Q: What is the target?

A: Bacterial 50S ribosomal protein L25, possibly just one domain of it.

Q: The target sequence is MSENLVTIEAVVREQTGKEYARKLRKAGKIPANLMEKGKATSLELDPKWLGKAYKEGKKFNLTLNGETKLVVIKEVHLDAIKRMPLHVDLMYA

The starting binder, a nanobody, is QVQLQESGGGLVQAGGSLRLSCAVSGISDSDYDAYWYRQAPGKQRELVAIITSYGSTTYADSAKGRFTISRDNTKNTVYLQMDNLKPEDTAVYYCNAFTFVDNYWGQGTQVTVSS

Here is the predicted structure of the unmutated complex.
Amino acid sequence: MSENLVTIEAVVREQTGKEYARKLRKAGKIPANLMEKGKATSLELDPKWLGKAYKEGKKFNLTLNGETKLVVIKEVHLDAIKRMPLHVDLMYA
Amino acid sequence: QVQLQESGGGLVQAGGSLRLSCAVSGISDSDYDAYWYRQAPGKQRELVAIITSYGSTTYADSAKGRFTISRDNTKNTVYLQMDNLKPEDTAVYYCNAFTFVDNYWGQGTQVTVSS
Repeated sequence: MSENLVTIEAVVREQTGKEYARKLRKAGKIPANLMEKGKATSLELDPKWLGKAYKEGKKFNLTLNGETKLVVIKEVHLDAIKRMPLHVDLMYA
Repeated sequence: QVQLQESGGGLVQAGGSLRLSCAVSGISDSDYDAYWYRQAPGKQRELVAIITSYGSTTYADSAKGRFTISRDNTKNTVYLQMDNLKPEDTAVYYCNAFTFVDNYWGQGTQVTVSS
């Protein structure tokens, strides 16, 4: 864990799909995927500090289930008209 | 650093076709959405087409049915196929890449459609 990086808390999401993702975004959250060794965990997180993390090397401290680990931003999917994040793909560093 | 280089412009007769290319370097094909804009003399720059990093496309009304935006991620290159060209399509065409936090522009390529 790097103390100089942004910390973002996430929650595992049990529900997925297009309709649920729209509901999340209305609530100020976005869906995310966390990849580890061929396994994906479906998350939701607040994107508020994601831009800062992106600028500062595409890395941040992810807090999930009380544990904090370093992750890399692999891809940010944007609403191309509003230029706002819709979804983020992450991987453990 | 990041560079966008447009090519493929030129002079073409009305009803003809051109394919514009935008070669992108310095950013990964998965990190940006791409846009084509155009600017005619004395007019504001206007959006023509969008292609997202994941392949979804959007077109301005003036481009629908005639223009096709595409990308070749193995070459990190974005294209604008322009068919059935009209004199009102005459403009400098600009490639734009948006990476979530940064905006990058090419220098533009001139398209001139003669009647």

Where is the site?

A: Numbering each chain sequentially, it spans the target's helical L50, G51, Y54 and K55, strand residues I73, V76, H77, L78, R83 and P85, and loop residues K58, A80 and I81. Every structure and outcome here comes from computation, not from an assay.

Q: The first trial is T52A+N103F. Binder T52 in CDR2 grazes target A80, and N103 in CDR3 hydrogen-bonds to target R83. Is this likely to hurt the interaction?

A: Yes, it likely hurts badly, and no reliable pose emerges. Phenylalanine cannot keep that hydrogen bond, though either replacement could be responsible.

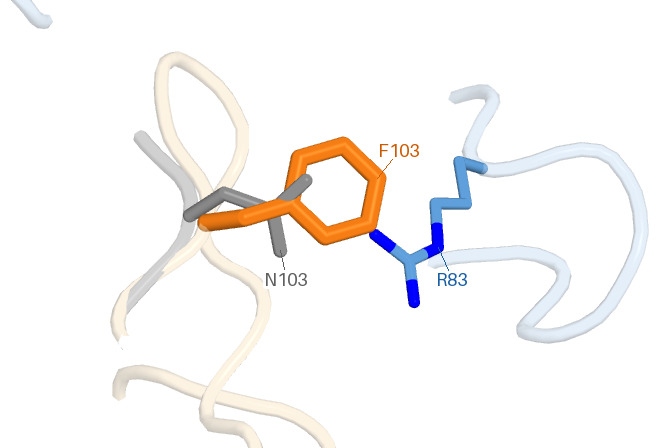
N103F near target R83, overlaid on the earlier pose, with the old side chain gray, the new orange and the target blue. Throughout, dashed lines are the polar contacts of just the one model drawn; the discussion ignores those that don't recur across predictions.

Q: Next is D33Y+V101S. Binder D33 in CDR1 skims target L78 and A80, while V101 in CDR3 lies against target G51, Y54 and K55. Would this mature affinity?

A: Yes, predicted affinity improves, making this the running best. Y33 packs against target L78 and A80 and hydrogen-bonds to the L78 backbone, while S101 keeps only G51. Binder D31 and Y37 gain hydrogen bonds to target Y54 and R83, respectively, and binder I50 meets A80. A ring plausibly suits this nonpolar patch better than a charge.

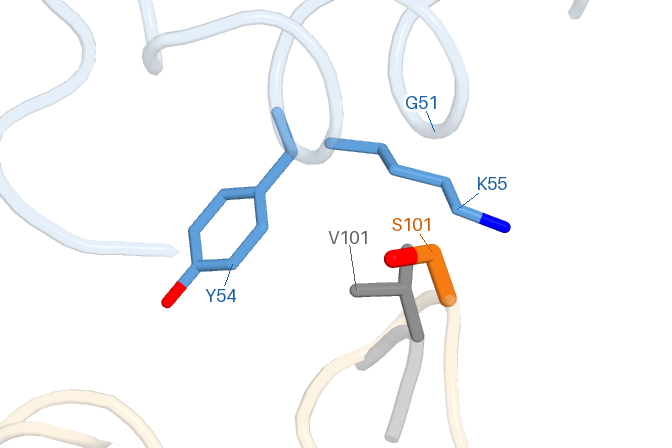
V101S beside target G51, Y54 and K55.

Q: Binder Y35 in CDR1 rests on target A80 and R83, hydrogen-bonding to the A80 backbone and to R83. Binder D102 in CDR3 salt-bridges to target K55. Which way does affinity move with Y35M+D102S?

A: Sharply downward in the prediction, with no dependable pose. Methionine lacks the hydroxyl and serine the charge, so either loss may matter.

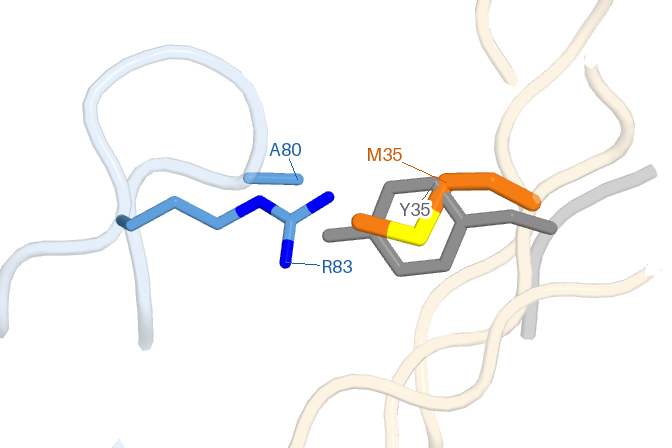
Y35M beside target A80 and R83.

Q: Y35F+F100L changes that tyrosine and binder F100 in CDR3, which nestles among target L50, G51, Y54, V76, L78 and P85. Where does it stand against the running best?

A: Far behind in predicted binding. F35 still packs but loses both hydrogen bonds, and L100 keeps every neighbour except target L78. The missing hydroxyl is a plausible cause.

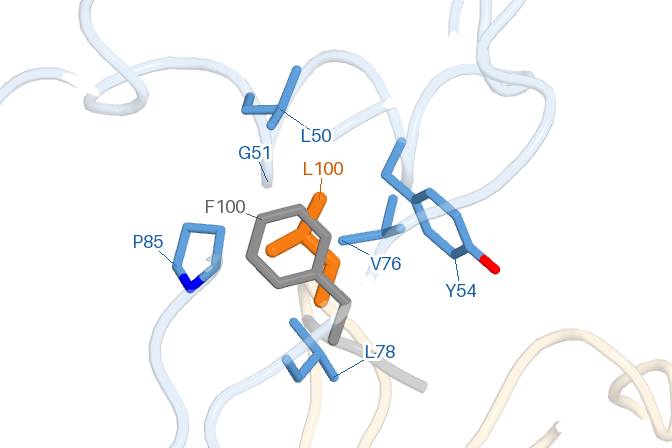
F100L among target L50, G51, Y54, V76, L78 and P85.

Q: F98L+F100L pairs the same leucine with a replacement at binder F98 in CDR3, which lies on target L78 and R83. Is it likely to hurt?

A: No, it should help, and it becomes the running best. L98 keeps both partners and L100 contacts target L50, Y54, V76 and P85, although binder N103 loses its bond to R83. Two leucines may fit together more easily than two rings. This also casts suspicion on Y35F in the previous trial.

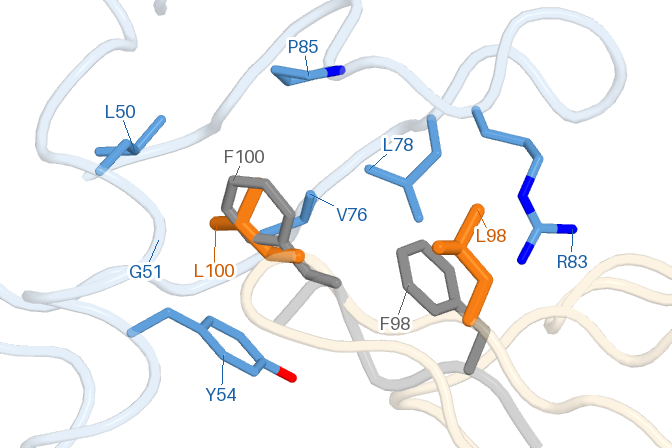
F98L+F100L against target L50, Y54, V76, L78, R83 and P85.

Q: Binder Y35 now packs against target A80 and R83 and bonds to the A80 backbone. Binder I50 in CDR2 also touches A80. Would Y35F+I50L mature affinity?

A: No, predicted affinity erodes severely, and the pose is uncertain. The hydroxyl is again a suspect, though leucine's different branching may contribute.

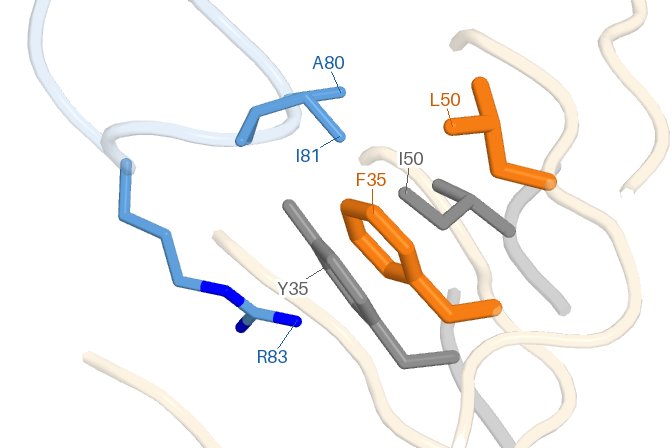
Y35F+I50L near target A80, I81 and R83.

Q: Y35M+T52M replaces the same tyrosine and binder T52, which lightly touches target A80. Which direction does affinity take?

A: Steeply downward, as modelled, without a trustworthy pose. Every variant lacking Y35 fares badly, suggesting that its backbone hydrogen bond anchors the binder, although it never changes alone.

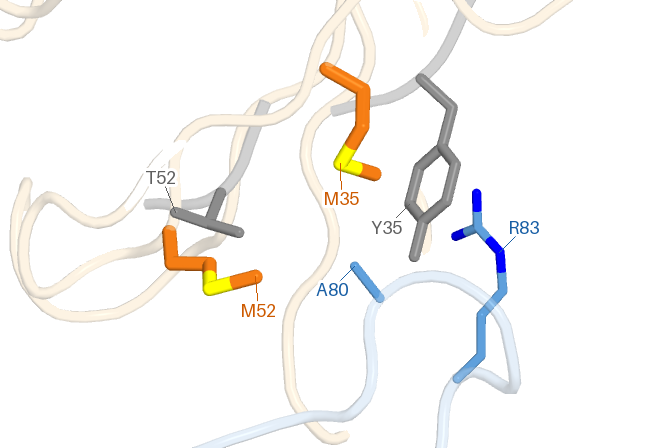
Y35M+T52M near target A80 and R83.

Q: Binder Y33 covers target L78 and A80 and bonds to the L78 backbone, while S101 now contacts target G51 and K55. Where does Y33Q+S101I stand?

A: Far behind the running best in the prediction, with no settled pose. Glutamine may cover the nonpolar patch poorly, or isoleucine may crowd the helix.

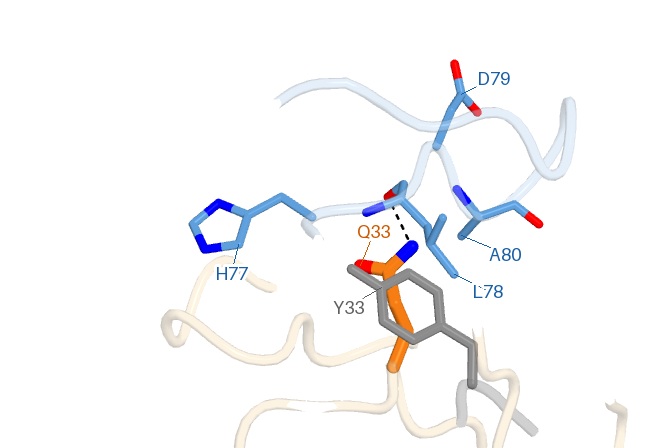
Y33Q beside target H77, L78, D79 and A80.

Q: Binder I50 touches target A80, and L100 sits among target L50, Y54, V76 and P85. Is I50L+L100E likely to hurt?

A: Yes, a large loss is expected, and no convincing pose appears. Burying glutamate in a hydrophobic pocket is probably costly, though I50L also features in an earlier large drop.

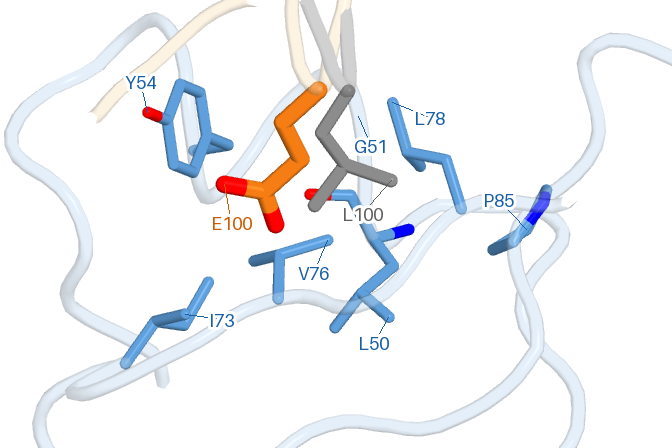
L100E overlaid on the earlier pose, among target L50, Y54, I73, V76 and P85.

Q: Y33V+I50V shrinks binder Y33, on target L78 and A80, and binder I50, on A80. Would that mature affinity?

A: No, predicted affinity stays about flat, so the running best is unchanged. V33 keeps the packing without the backbone bond, and V50 only brushes A80. Binder S53 gains a bond to the target V76 backbone, and binder T99 and L100 reach target Y54 and L78, respectively, while binder N96 loses its bond to R83. These shifts may balance out, and Y33's hydrogen bond appears dispensable.

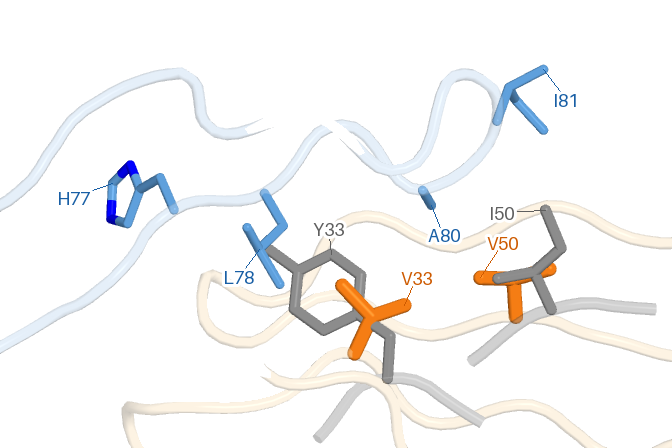
Y33V+I50V near target H77, L78, A80 and I81.

Q: Binder L98 lies on target L78 and R83, and L100 occupies the pocket by target V76. Which way does affinity move with L98Y+L100R?

A: Far downward, by prediction, with no credible pose. Arginine probably suits the nonpolar pocket poorly, and tyrosine may add crowding.

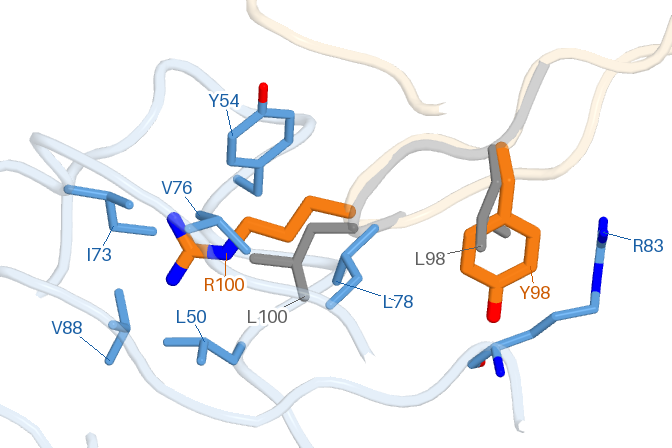
L98Y+L100R overlaid on the earlier pose, near target L50, Y54, V76, L78 and R83.

Q: Y33D+L100F restores two starting residues, replacing binder Y33 on target L78 and A80, and L100 in the pocket. Where does it stand?

A: Far behind in modelled binding, with an unreliable pose. Aspartate likely gives up useful packing. Phenylalanine fits the pocket in earlier designs, so any problem with it would depend on its neighbours.

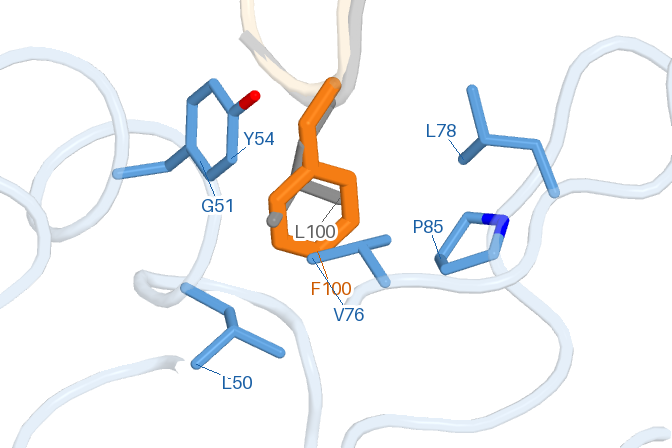
L100F among target L50, G51, Y54, V76, L78 and P85.

Q: Binder T58 in CDR2 has no steady target contact, while L100 touches target L50, Y54, V76 and P85. Is T58I+L100W likely to hurt?

A: Yes, it likely hurts. Binder I58 reaches target I81, and W100 keeps leucine's partners while adding target I30, H87 and V88. The extra contacts don't explain the decline; perhaps the large ring strains the fit.

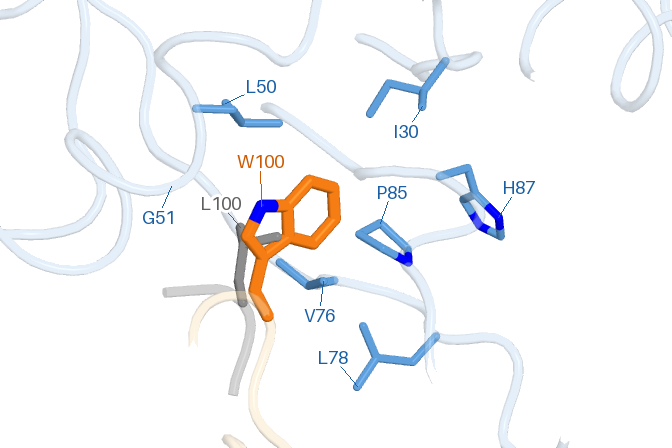
L100W among target I30, L50, V76, P85 and H87.

Q: Binder L98 rests against target L78 and R83, and D102 pairs with target K55. Would L98H+D102N mature affinity?

A: No, computed affinity erodes greatly, leaving the pose in doubt. Histidine brings polarity to a packing position and asparagine removes the charge, and their effects cannot be separated.

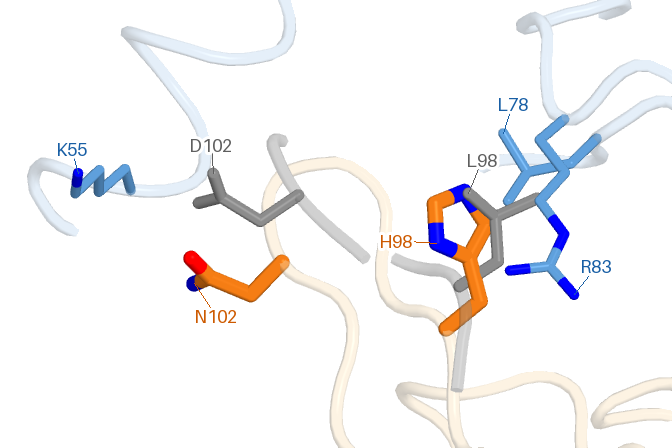
L98H+D102N near target K55, L78 and R83.

Q: Binder D31 in CDR1 packs against and hydrogen-bonds to target Y54, and salt-bridges to target K58. Binder T99 in CDR3 skims target Y54 and L78. Which direction does affinity take with D31M+T99P?

A: A long way down, as predicted, with no secure pose. Methionine cannot form the salt bridge, and proline may distort CDR3.

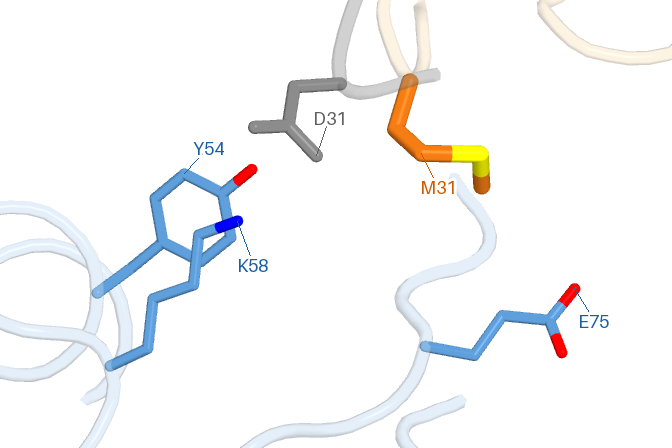
D31M overlaid on the earlier pose, near target Y54, K58 and E75.

Q: L98R+L100F changes binder L98, on target L78 and R83, and the pocket residue L100. Where does it stand?

A: Far behind the running best in predicted binding, and its placement is uncertain. Arginine beside target R83 would plausibly be repelled, though the returning ring could contribute.

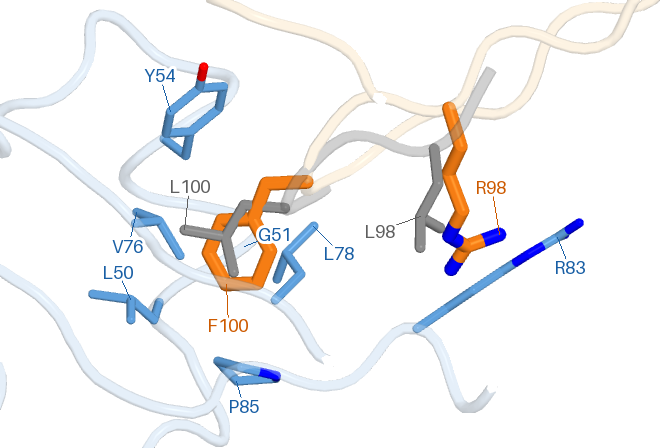
L98R+L100F near target L50, Y54, V76, L78, R83 and P85.

Q: Binder T58 makes no lasting contact, and S101 touches target G51 and K55. Is T58I+S101G likely to hurt?

A: No, it should help, and this is the new running best. Binder I58 packs against target I81, G101 just grazes target G51, Y54 and K55, and binder D102 loses its salt bridge. The added hydrophobic contact, more room by the helix, or both may explain the gain. T58I's presence here suggests that tryptophan drives the loss in T58I+L100W.

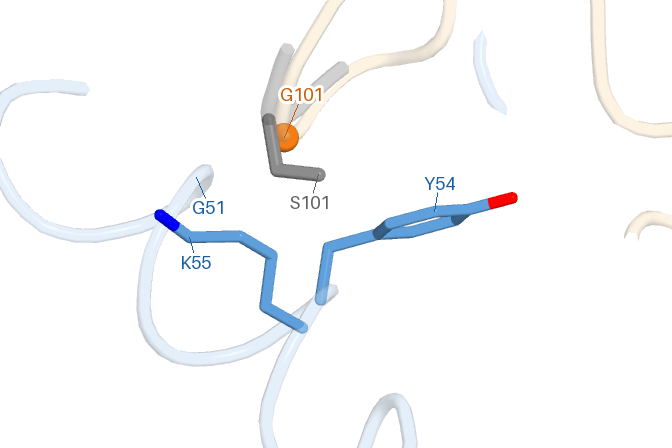
S101G beside target G51, Y54 and K55.

Q: Binder D31 engages target Y54 and K58, while G101 lightly meets target G51, Y54 and K55. Would D31I+G101M mature affinity?

A: No, predicted affinity erodes heavily, and no firm pose is found. Isoleucine cannot make aspartate's polar bonds, and methionine may crowd the helix.

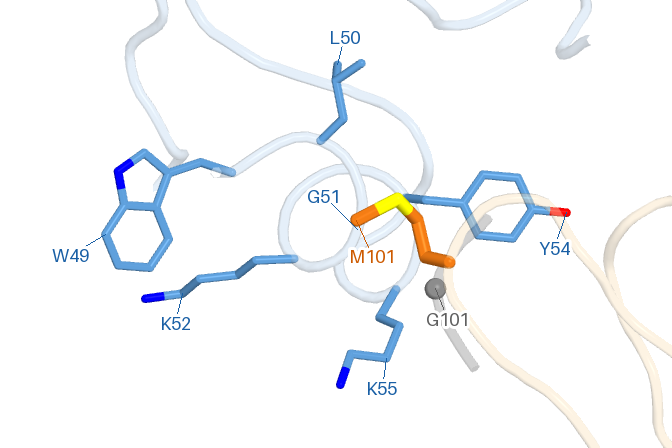
G101M overlaid on the earlier pose, near target G51, K52, Y54 and K55.

Q: Which design is best overall?

A: The one carrying D33Y+T58I+F98L+F100L+V101G. It is predicted to bind far better than the start, with a confidently modelled interface.

Its sequence is QVQLQESGGGLVQAGGSLRLSCAVSGISDSDYYAYWYRQAPGKQRELVAIITSYGSTIYADSAKGRFTISRDNTKNTVYLQMDNLKPEDTAVYYCNALTLGDNYWGQGTQVTVSS

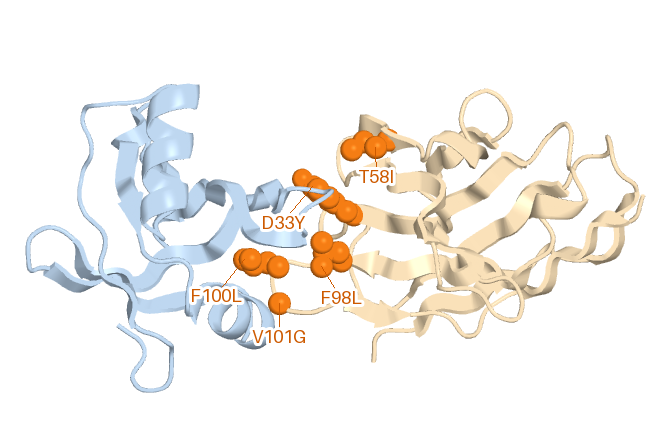
The final complex, with the target pale blue, the binder pale orange and side chains that differ from the start as orange spheres.

Q: What does this target want from a binder?

A: The predictions favor a hydrophobic core with polar anchors. On the binder, that means L100 in the pocket of target L50, Y54, V76 and P85, and L98 over target L78 and R83. Binder position 33 suits tyrosine, or valine alongside V50, against target L78 and A80, while binder I50 and I58 cover target A80 and I81.

The favored anchors are binder Y35 bonding to the target A80 backbone, D31 engaging target Y54 and K58, and N96 and framework Y37 bonding to target R83. Binder position 101 seems best kept small. The predictions disfavor replacing Y35 or D31, charge at binder 33, 98 or 100, and tryptophan at 100. Since every trial pairs two replacements, these individual preferences remain inferences.